A lone tyrosine supplied the only aromatic ring in the binding site on this target, a PqqD family protein from Bacillota. The rest of the site, built from helices, strands and loops, mixed aliphatic side chains with small polar and acidic ones. The binder was a 113-residue nanobody. Every structure and outcome here is a prediction, with no measured affinity behind it.

Target sequence: MIKKKGTFVLRQLMEDFILIPCGKTAETVNQVLTLSETAAFIYERAESAKTAEQLVRLVSREYQVDEEDVREDVEEILETLKTAGILEETEEKA

Starting nanobody: QVQLVESGGGLVQPGRSLRLSCAASGYIFALNDMAWYRQAPGKQRELVASIGVLGRTDYADSVKGRFTISRDNGKNTVYLQMNSLKPEDTAVYYCNVGSGNYWGQGTQVTVSS

Predicted complex (target, then binder):
Amino acid sequence: MIKKKGTFVLRQLMEDFILIPCGKTAETVNQVLTLSETAAFIYERAESAKTAEQLVRLVSREYQVDEEDVREDVEEILETLKTAGILEETEEKA
Amino acid sequence: QVQLVESGGGLVQPGRSLRLSCAASGYIFALNDMAWYRQAPGKQRELVASIGVLGRTDYADSVKGRFTISRDNGKNTVYLQMNSLKPEDTAVYYCNVGSGNYWGQGTQVTVSS
């Protein structure tokens, strides 16, 4: 299960998106994170999708691409967000 | 901040190949689109190739079939493979991250006999 970690607000700045730390998160995180439109799409749907596989399906539909063509890229984006401390997996071992 | 370092430029004869590299610092590299631009003397900077976070690529018509953009997120690096180089490819090539907020210093490519 994929869950959002910490409290961030996602805002669009021109063609890019910015994750801005808020609340308690802002006390320990002092930088914003810049995301492409596609990375922001993945971030916003990661928790509701619950799994990487479901997220790959959502991306496949949204961008009209085959799941196998984007699976590795979606998984790498998720791993990057987890390493940055913005997403976490629960109820599953990595 | 993000830092970009281009490398791999040089002087080559027409028909030869070069591979440009752009290394980016920080982890925002994997979450942003990457692109190569070029600027020839007296011309405006133009998009050469781009690669999105899902691996989708786009190319300028003038380089389609000759140039290939690729990315290695494990090395935080983007590449431009330039085959069948022509004199009109002569330019300073720039690496770019995101919507143009992050630029490298550029690397000179000169194609001349």

Numbering runs sequentially along each chain, not by an antibody scheme. In the starting model, the binder's CDR1 loop placed L31 among target L33, L35, A39, I77, T80 and L81, with its backbone hydrogen-bonded to target S36. CDR2 lay against the helices, reaching that tyrosine, Y63, while CDR3 met target D16. Each mutant was made from, and compared with, the best design so far, called the working design. All edits are to the binder.

## Mutant 1: positions 32 and 99

N32->G + S99->Y changed CDR1 and CDR3 together. N32 had rested on target T34 and hydrogen-bonded to its backbone, while S99 had bonded to target D16. The mutant underperformed in silico and had no reliable pose. Glycine cannot supply asparagine's side-chain bond, and tyrosine is much bulkier than serine, so either edit could have been responsible.

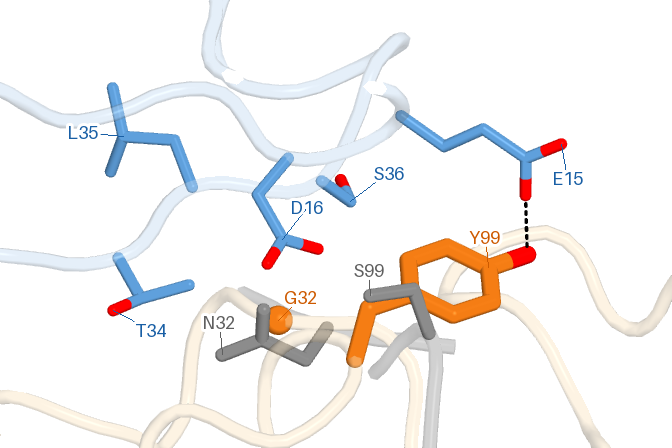
N32->G + S99->Y near target E15, D16, T34 and S36, with old side chains gray, new ones orange and target residues blue. Here and below, any dashes link polar atoms that lie close in one sampled model; the discussion ignores those that don't recur across predictions.

## Mutant 2: position 53

V53->A shortened a CDR2 side chain that had leaned on target T38 and I77. The modelled interface deteriorated, and the binder could not be placed with confidence. Valine's branches probably filled space between those residues that alanine could not.

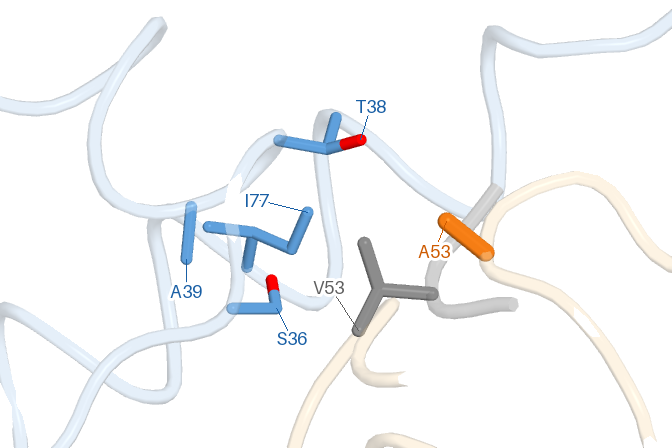
V53->A beside target T38, A39 and I77.

## Mutant 3: positions 32 and 54

N32->D + L54->Y altered the CDR1 contact with target T34 and a CDR2 leucine nestled among target T38, V59, Y63 and V70. This pair scored below the working design, with no dependable pose. Aspartate lacks asparagine's hydrogen-bond donor, and tyrosine may have crowded the leucine's niche, but the effects were not separated.

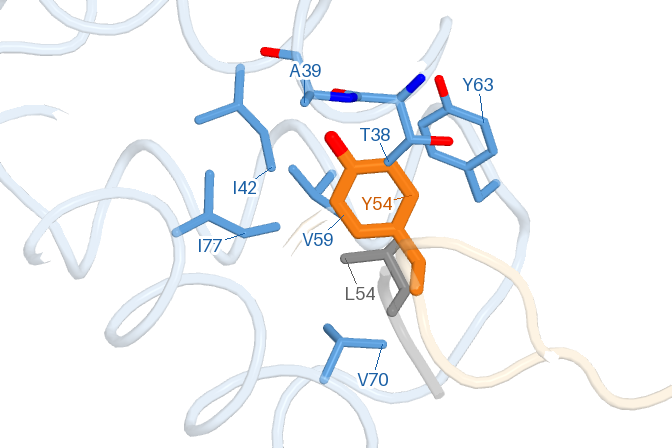
L54->Y, laid onto the earlier design's pose, among target T38, V59, Y63 and V70.

## Mutant 4: positions 27 and 33

Y27->W + D33->T changed peripheral CDR1 residues: Y27 had no consistent target contact, and D33 only grazed target S36. The mutant underperformed in silico, its placement uncertain. The old contacts did not explain this, although a change in loop shape was possible.

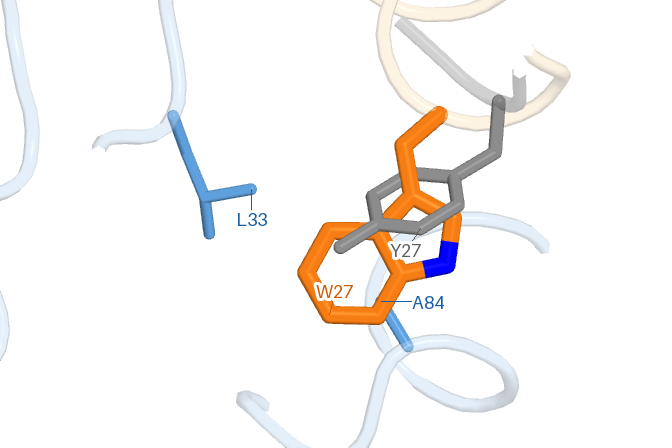
Y27->W with target L33 and A84.

## Mutant 5: position 99

S99->N replaced the CDR3 serine that had bonded to target D16 through both backbone and side chain. It scored about level with the working design and was not kept. N99 retained a side-chain hydrogen bond to D16 but lost the backbone one, suggesting some latitude in how that acid was engaged.

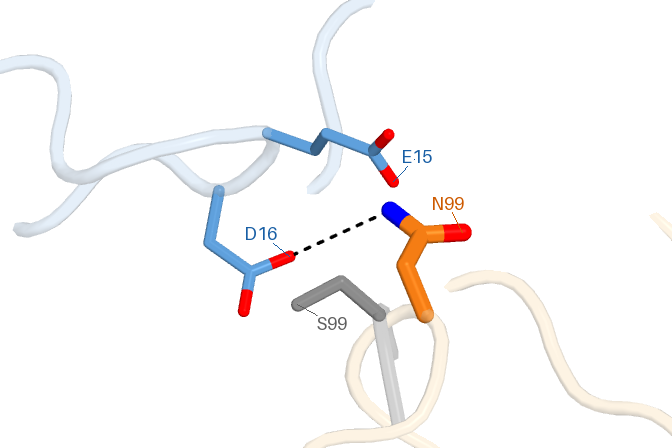
S99->N beside target E15 and D16.

## Mutant 6: positions 28 and 30

I28->Y + A30->T enlarged CDR1 residues that had touched target L33 and T80, respectively. The modelled interface improved greatly, and this became the working design. Y28 spanned target L33, T80 and A84, while T30 lay against E76, I77 and T80; binder L31 gave up its contact with L33. Broader coverage of the helix probably helped, though the gain belonged to the pair.

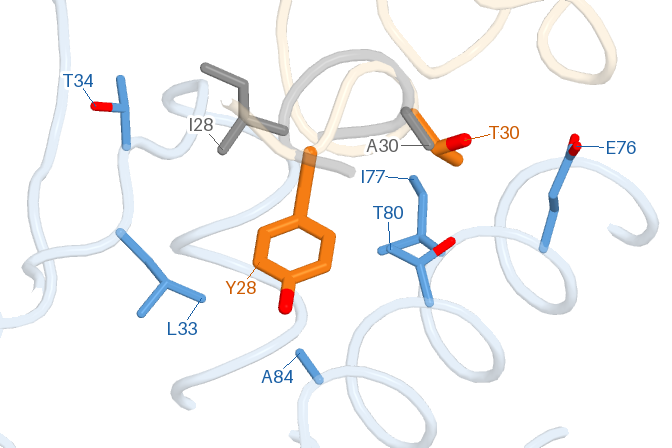
I28->Y + A30->T against target L33, E76, I77, T80 and A84.

## Mutant 7: position 56

R56->Y put a ring in CDR2 where arginine had only brushed target Y63 and V65. The mutant scored below the working design. Y56 settled against V65, but binder Y28 lost touch with target T80. A contact gained at the edge may not have repaid one lost in CDR1.

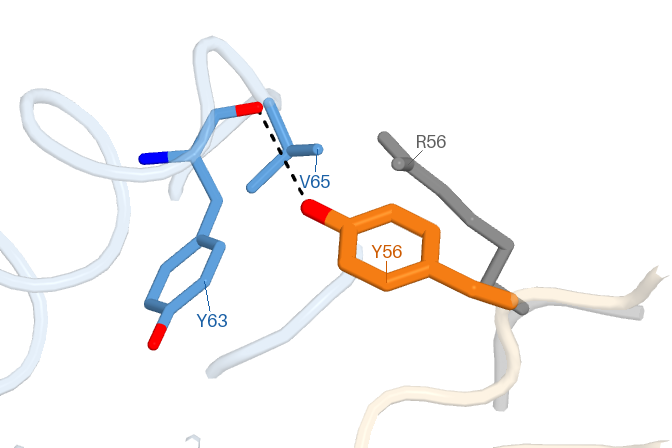
R56->Y near target Y63 and V65.

## Mutant 8: position 28

Y28->F removed the hydroxyl from the CDR1 tyrosine lying across target L33, T80 and A84. The modelled interface deteriorated sharply. F28 kept L33 and A84 but not T80, and binder L31 lost target I77. No hydrogen bond had been seen for the hydroxyl, so it may instead have helped seat the loop against the helix.

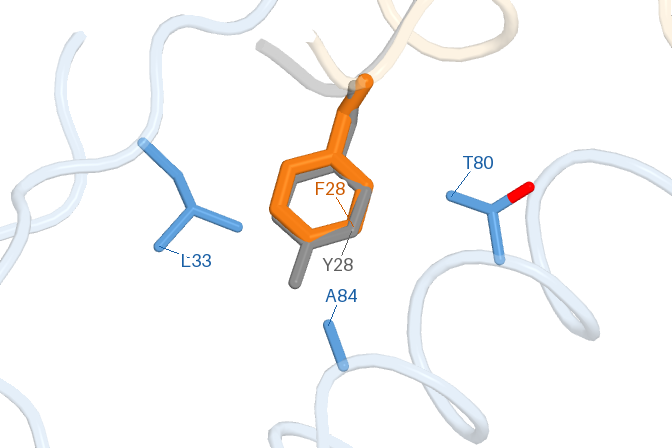
Y28->F with target L33, T80 and A84.

## Mutant 9: position 30

T30->N exchanged the CDR1 threonine resting on target E76, I77 and T80 for an amide. It underperformed in silico. N30 hydrogen-bonded to T80 and the backbone of E76, but of the old packing only T80 remained, and binder N32 no longer nestled against target T34. The new bonds apparently did not make up for a looser fit.

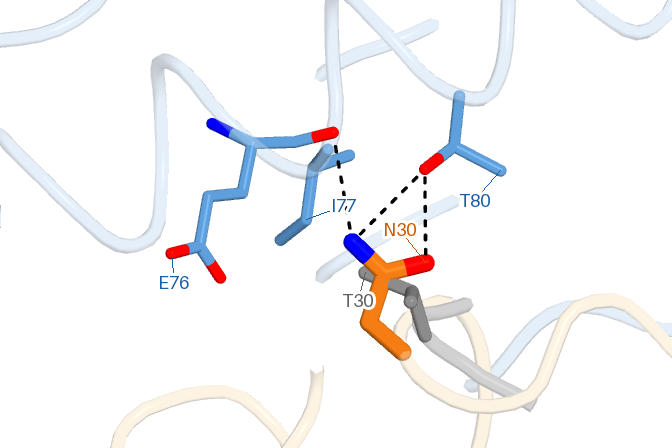
T30->N beside target E76, I77 and T80.

## Mutant 10: position 28

Y28->D substituted a short acid for the ring covering target L33, T80 and A84. The mutant scored far below the working design and gave no trustworthy pose. Aspartate probably left this largely nonpolar patch uncovered while bringing an unpartnered charge to it.

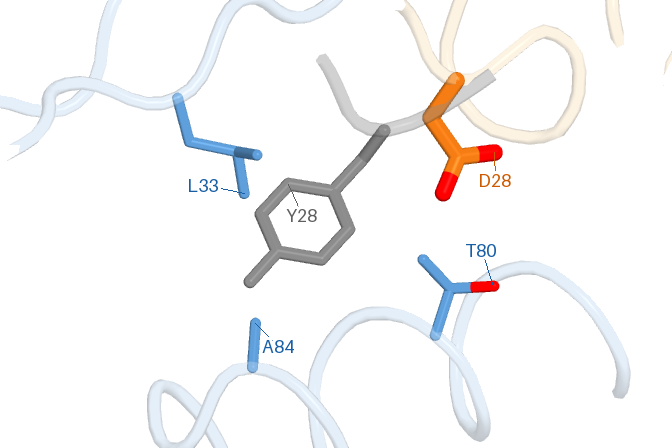
Y28->D facing target L33, T80 and A84.

## Mutant 11: positions 28 and 31

Y28->L + L31->P changed both CDR1's contact with target L33, T80 and A84 and the leucine lodged among L35, A39, I77, T80 and L81. The pair underperformed by a wide margin in silico, leaving the pose unresolved. Proline is shorter than leucine and has no backbone NH, which could have disrupted the bonding to target S36. The lost tyrosine may also have contributed.

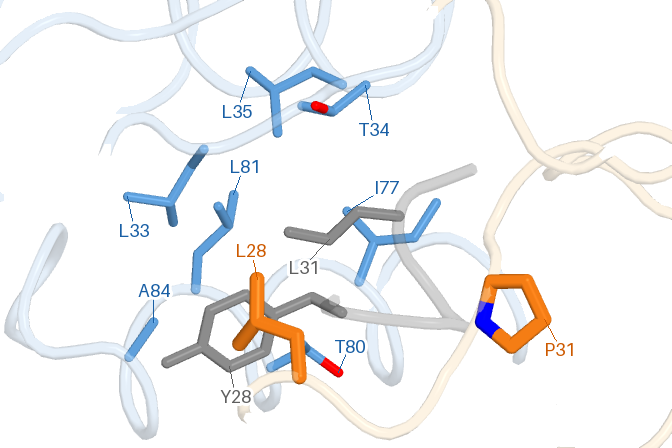
Y28->L + L31->P, laid onto the earlier design's pose, near target L33, L35, I77, T80 and L81.

## Mutant 12: position 30

T30->I kept the branching of the CDR1 residue against target E76, I77 and T80, but made it larger and wholly nonpolar. The modelled interface deteriorated severely, and no convincing pose emerged. Isoleucine may have been too bulky for a spot so close to the helix.

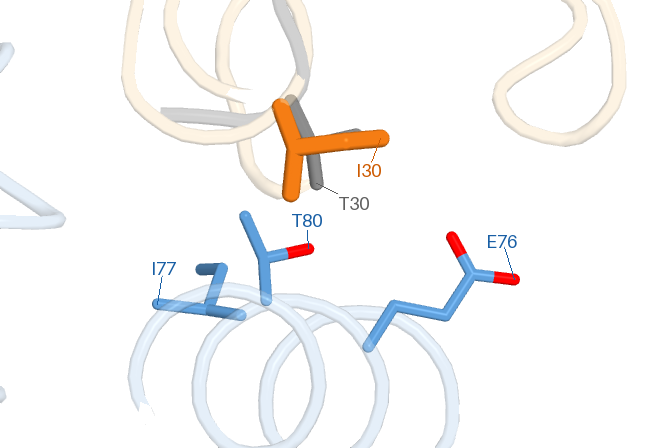
T30->I against target E76, I77 and T80.

## Mutant 13: position 55

G55->R added a long, basic side chain to CDR2, where glycine had scarcely reached target D73. The mutant outperformed the working design in silico and replaced it. R55 lay along D73 and formed salt bridges with D73 and E76. These acids sit about a helical turn apart, so one positive group could plausibly serve both.

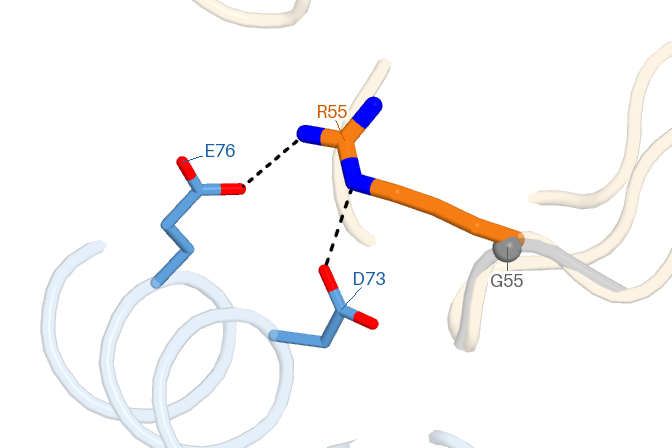
G55->R with target D73 and E76.

## Mutant 14: position 55

R55->K swapped the CDR2 arginine bridging target D73 and E76 for another base. The modelled interface was essentially unchanged, and arginine stayed. K55 kept the salt bridges without lying along D73, which suggested that charge mattered more than the exact shape.

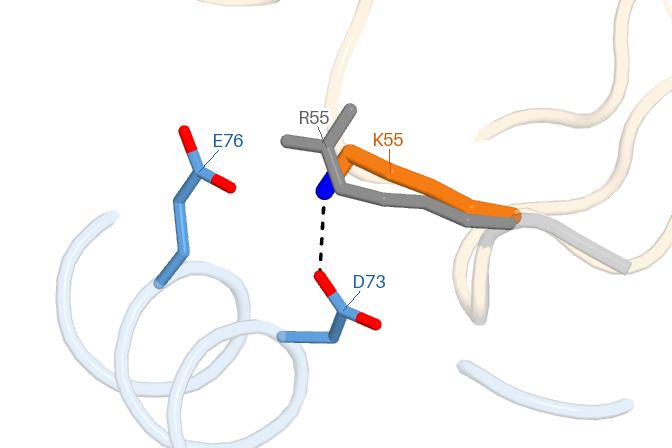
R55->K with target D73 and E76.

## Mutant 15: position 30

T30->P placed a rigid ring at the CDR1 contact with target E76, I77 and T80. This scored below the working design. P30 kept E76 and T80 but lost I77, although binder R56 gained contact with target Y63. As with asparagine, losing I77 may have been the cost, and proline also constrains the backbone.

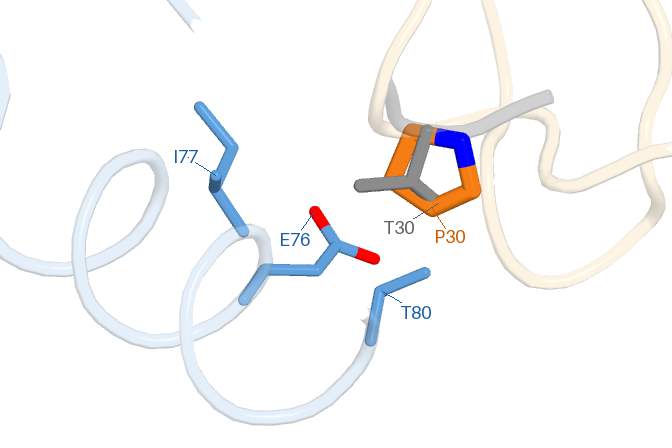
T30->P beside target E76, I77 and T80.

## Mutant 16: position 101

N101->L made a CDR3 residue with no lasting target contact nonpolar. The mutant scored above the working design and was carried forward. L101 rested on target D16 and T34, binder N32 gained a hydrogen bond to the T34 side chain, and binder S99 switched its side-chain bond from D16 to E15. Leucine probably covered the carbon-rich parts of these polar strand residues and helped settle its neighbours.

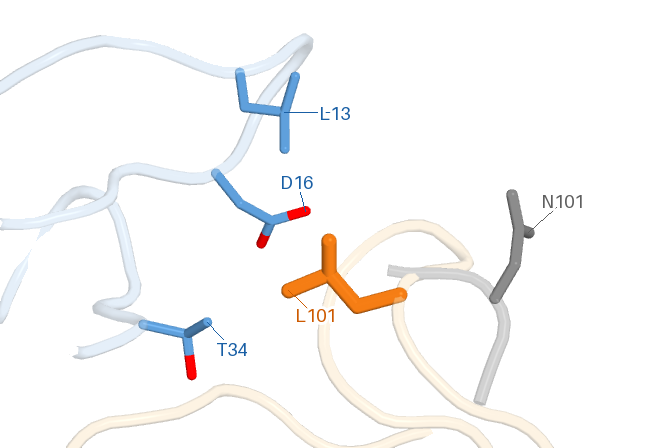
N101->L near target L13, D16 and T34.

## Mutant 17: positions 56 and 99

R56->I + S99->R removed an arginine from CDR2 and added one to CDR3. By then R56 touched target V65 and bonded to the backbone of Y63, while S99 bonded to E15 and, through its backbone, D16. The pair performed about the same in silico and was not adopted. I56 only skimmed V65, whereas R99 lay against E15 in a salt bridge and kept the backbone bond to D16. A loss and a gain may have cancelled, or neither mattered much.

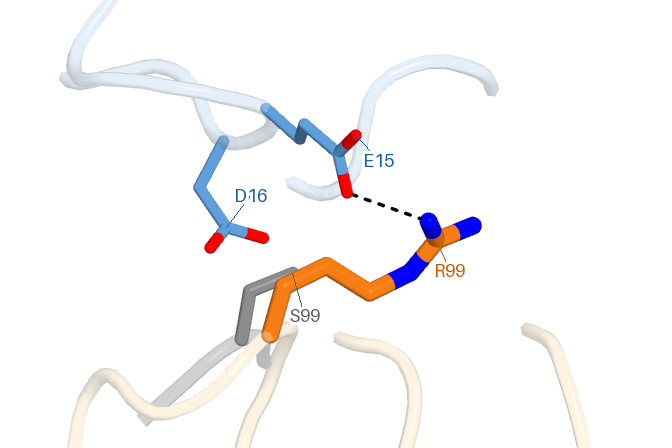
S99->R beside target E15 and D16.

## What the target wants

The best design overall was mutant 16, carrying I28->Y + A30->T + G55->R + N101->L. It scored far above the starting nanobody, with a confidently predicted interface.

Final nanobody: QVQLVESGGGLVQPGRSLRLSCAASGYYFTLNDMAWYRQAPGKQRELVASIGVLRRTDYADSVKGRFTISRDNGKNTVYLQMNSLKPEDTAVYYCNVGSGLYWGQGTQVTVSS

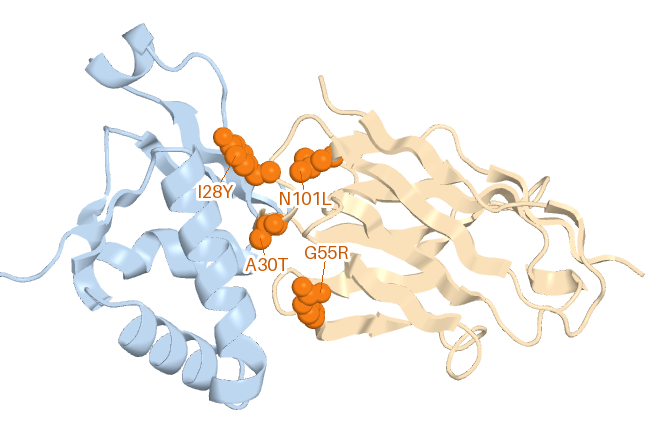
The final complex, with the target pale blue, the binder pale orange and side chains that differ from the start as orange spheres.

The predictions favored an interface centred on CDR1. Binder L31 filled the hydrophobic hollow around target L35, A39, I77 and L81, with its backbone bonded to S36, and N32 bonded to target T34; neither was edited alone. Position 28 did best with tyrosine across target L33, T80 and A84, and position 30 with a compact threonine reaching I77.

In CDR2, the models favored keeping the aliphatic V53 and L54 against the helices, with a positive charge at 55 facing target D73 and E76. In CDR3, they favored leucine at 101 over target D16 and T34, and tolerated more than one hydrogen-bond donor at 99 near E15 and D16.

The predictions argued against phenylalanine or aspartate at 28, asparagine, isoleucine or proline at 30, alanine at 53 and tyrosine at 56. Edits at 27, 31, 32, 33 and 54 fared poorly in pairs and deserve caution. Added contacts tended to pay off in the models when CDR1 also kept its close fit against the helix bearing target I77 and T80.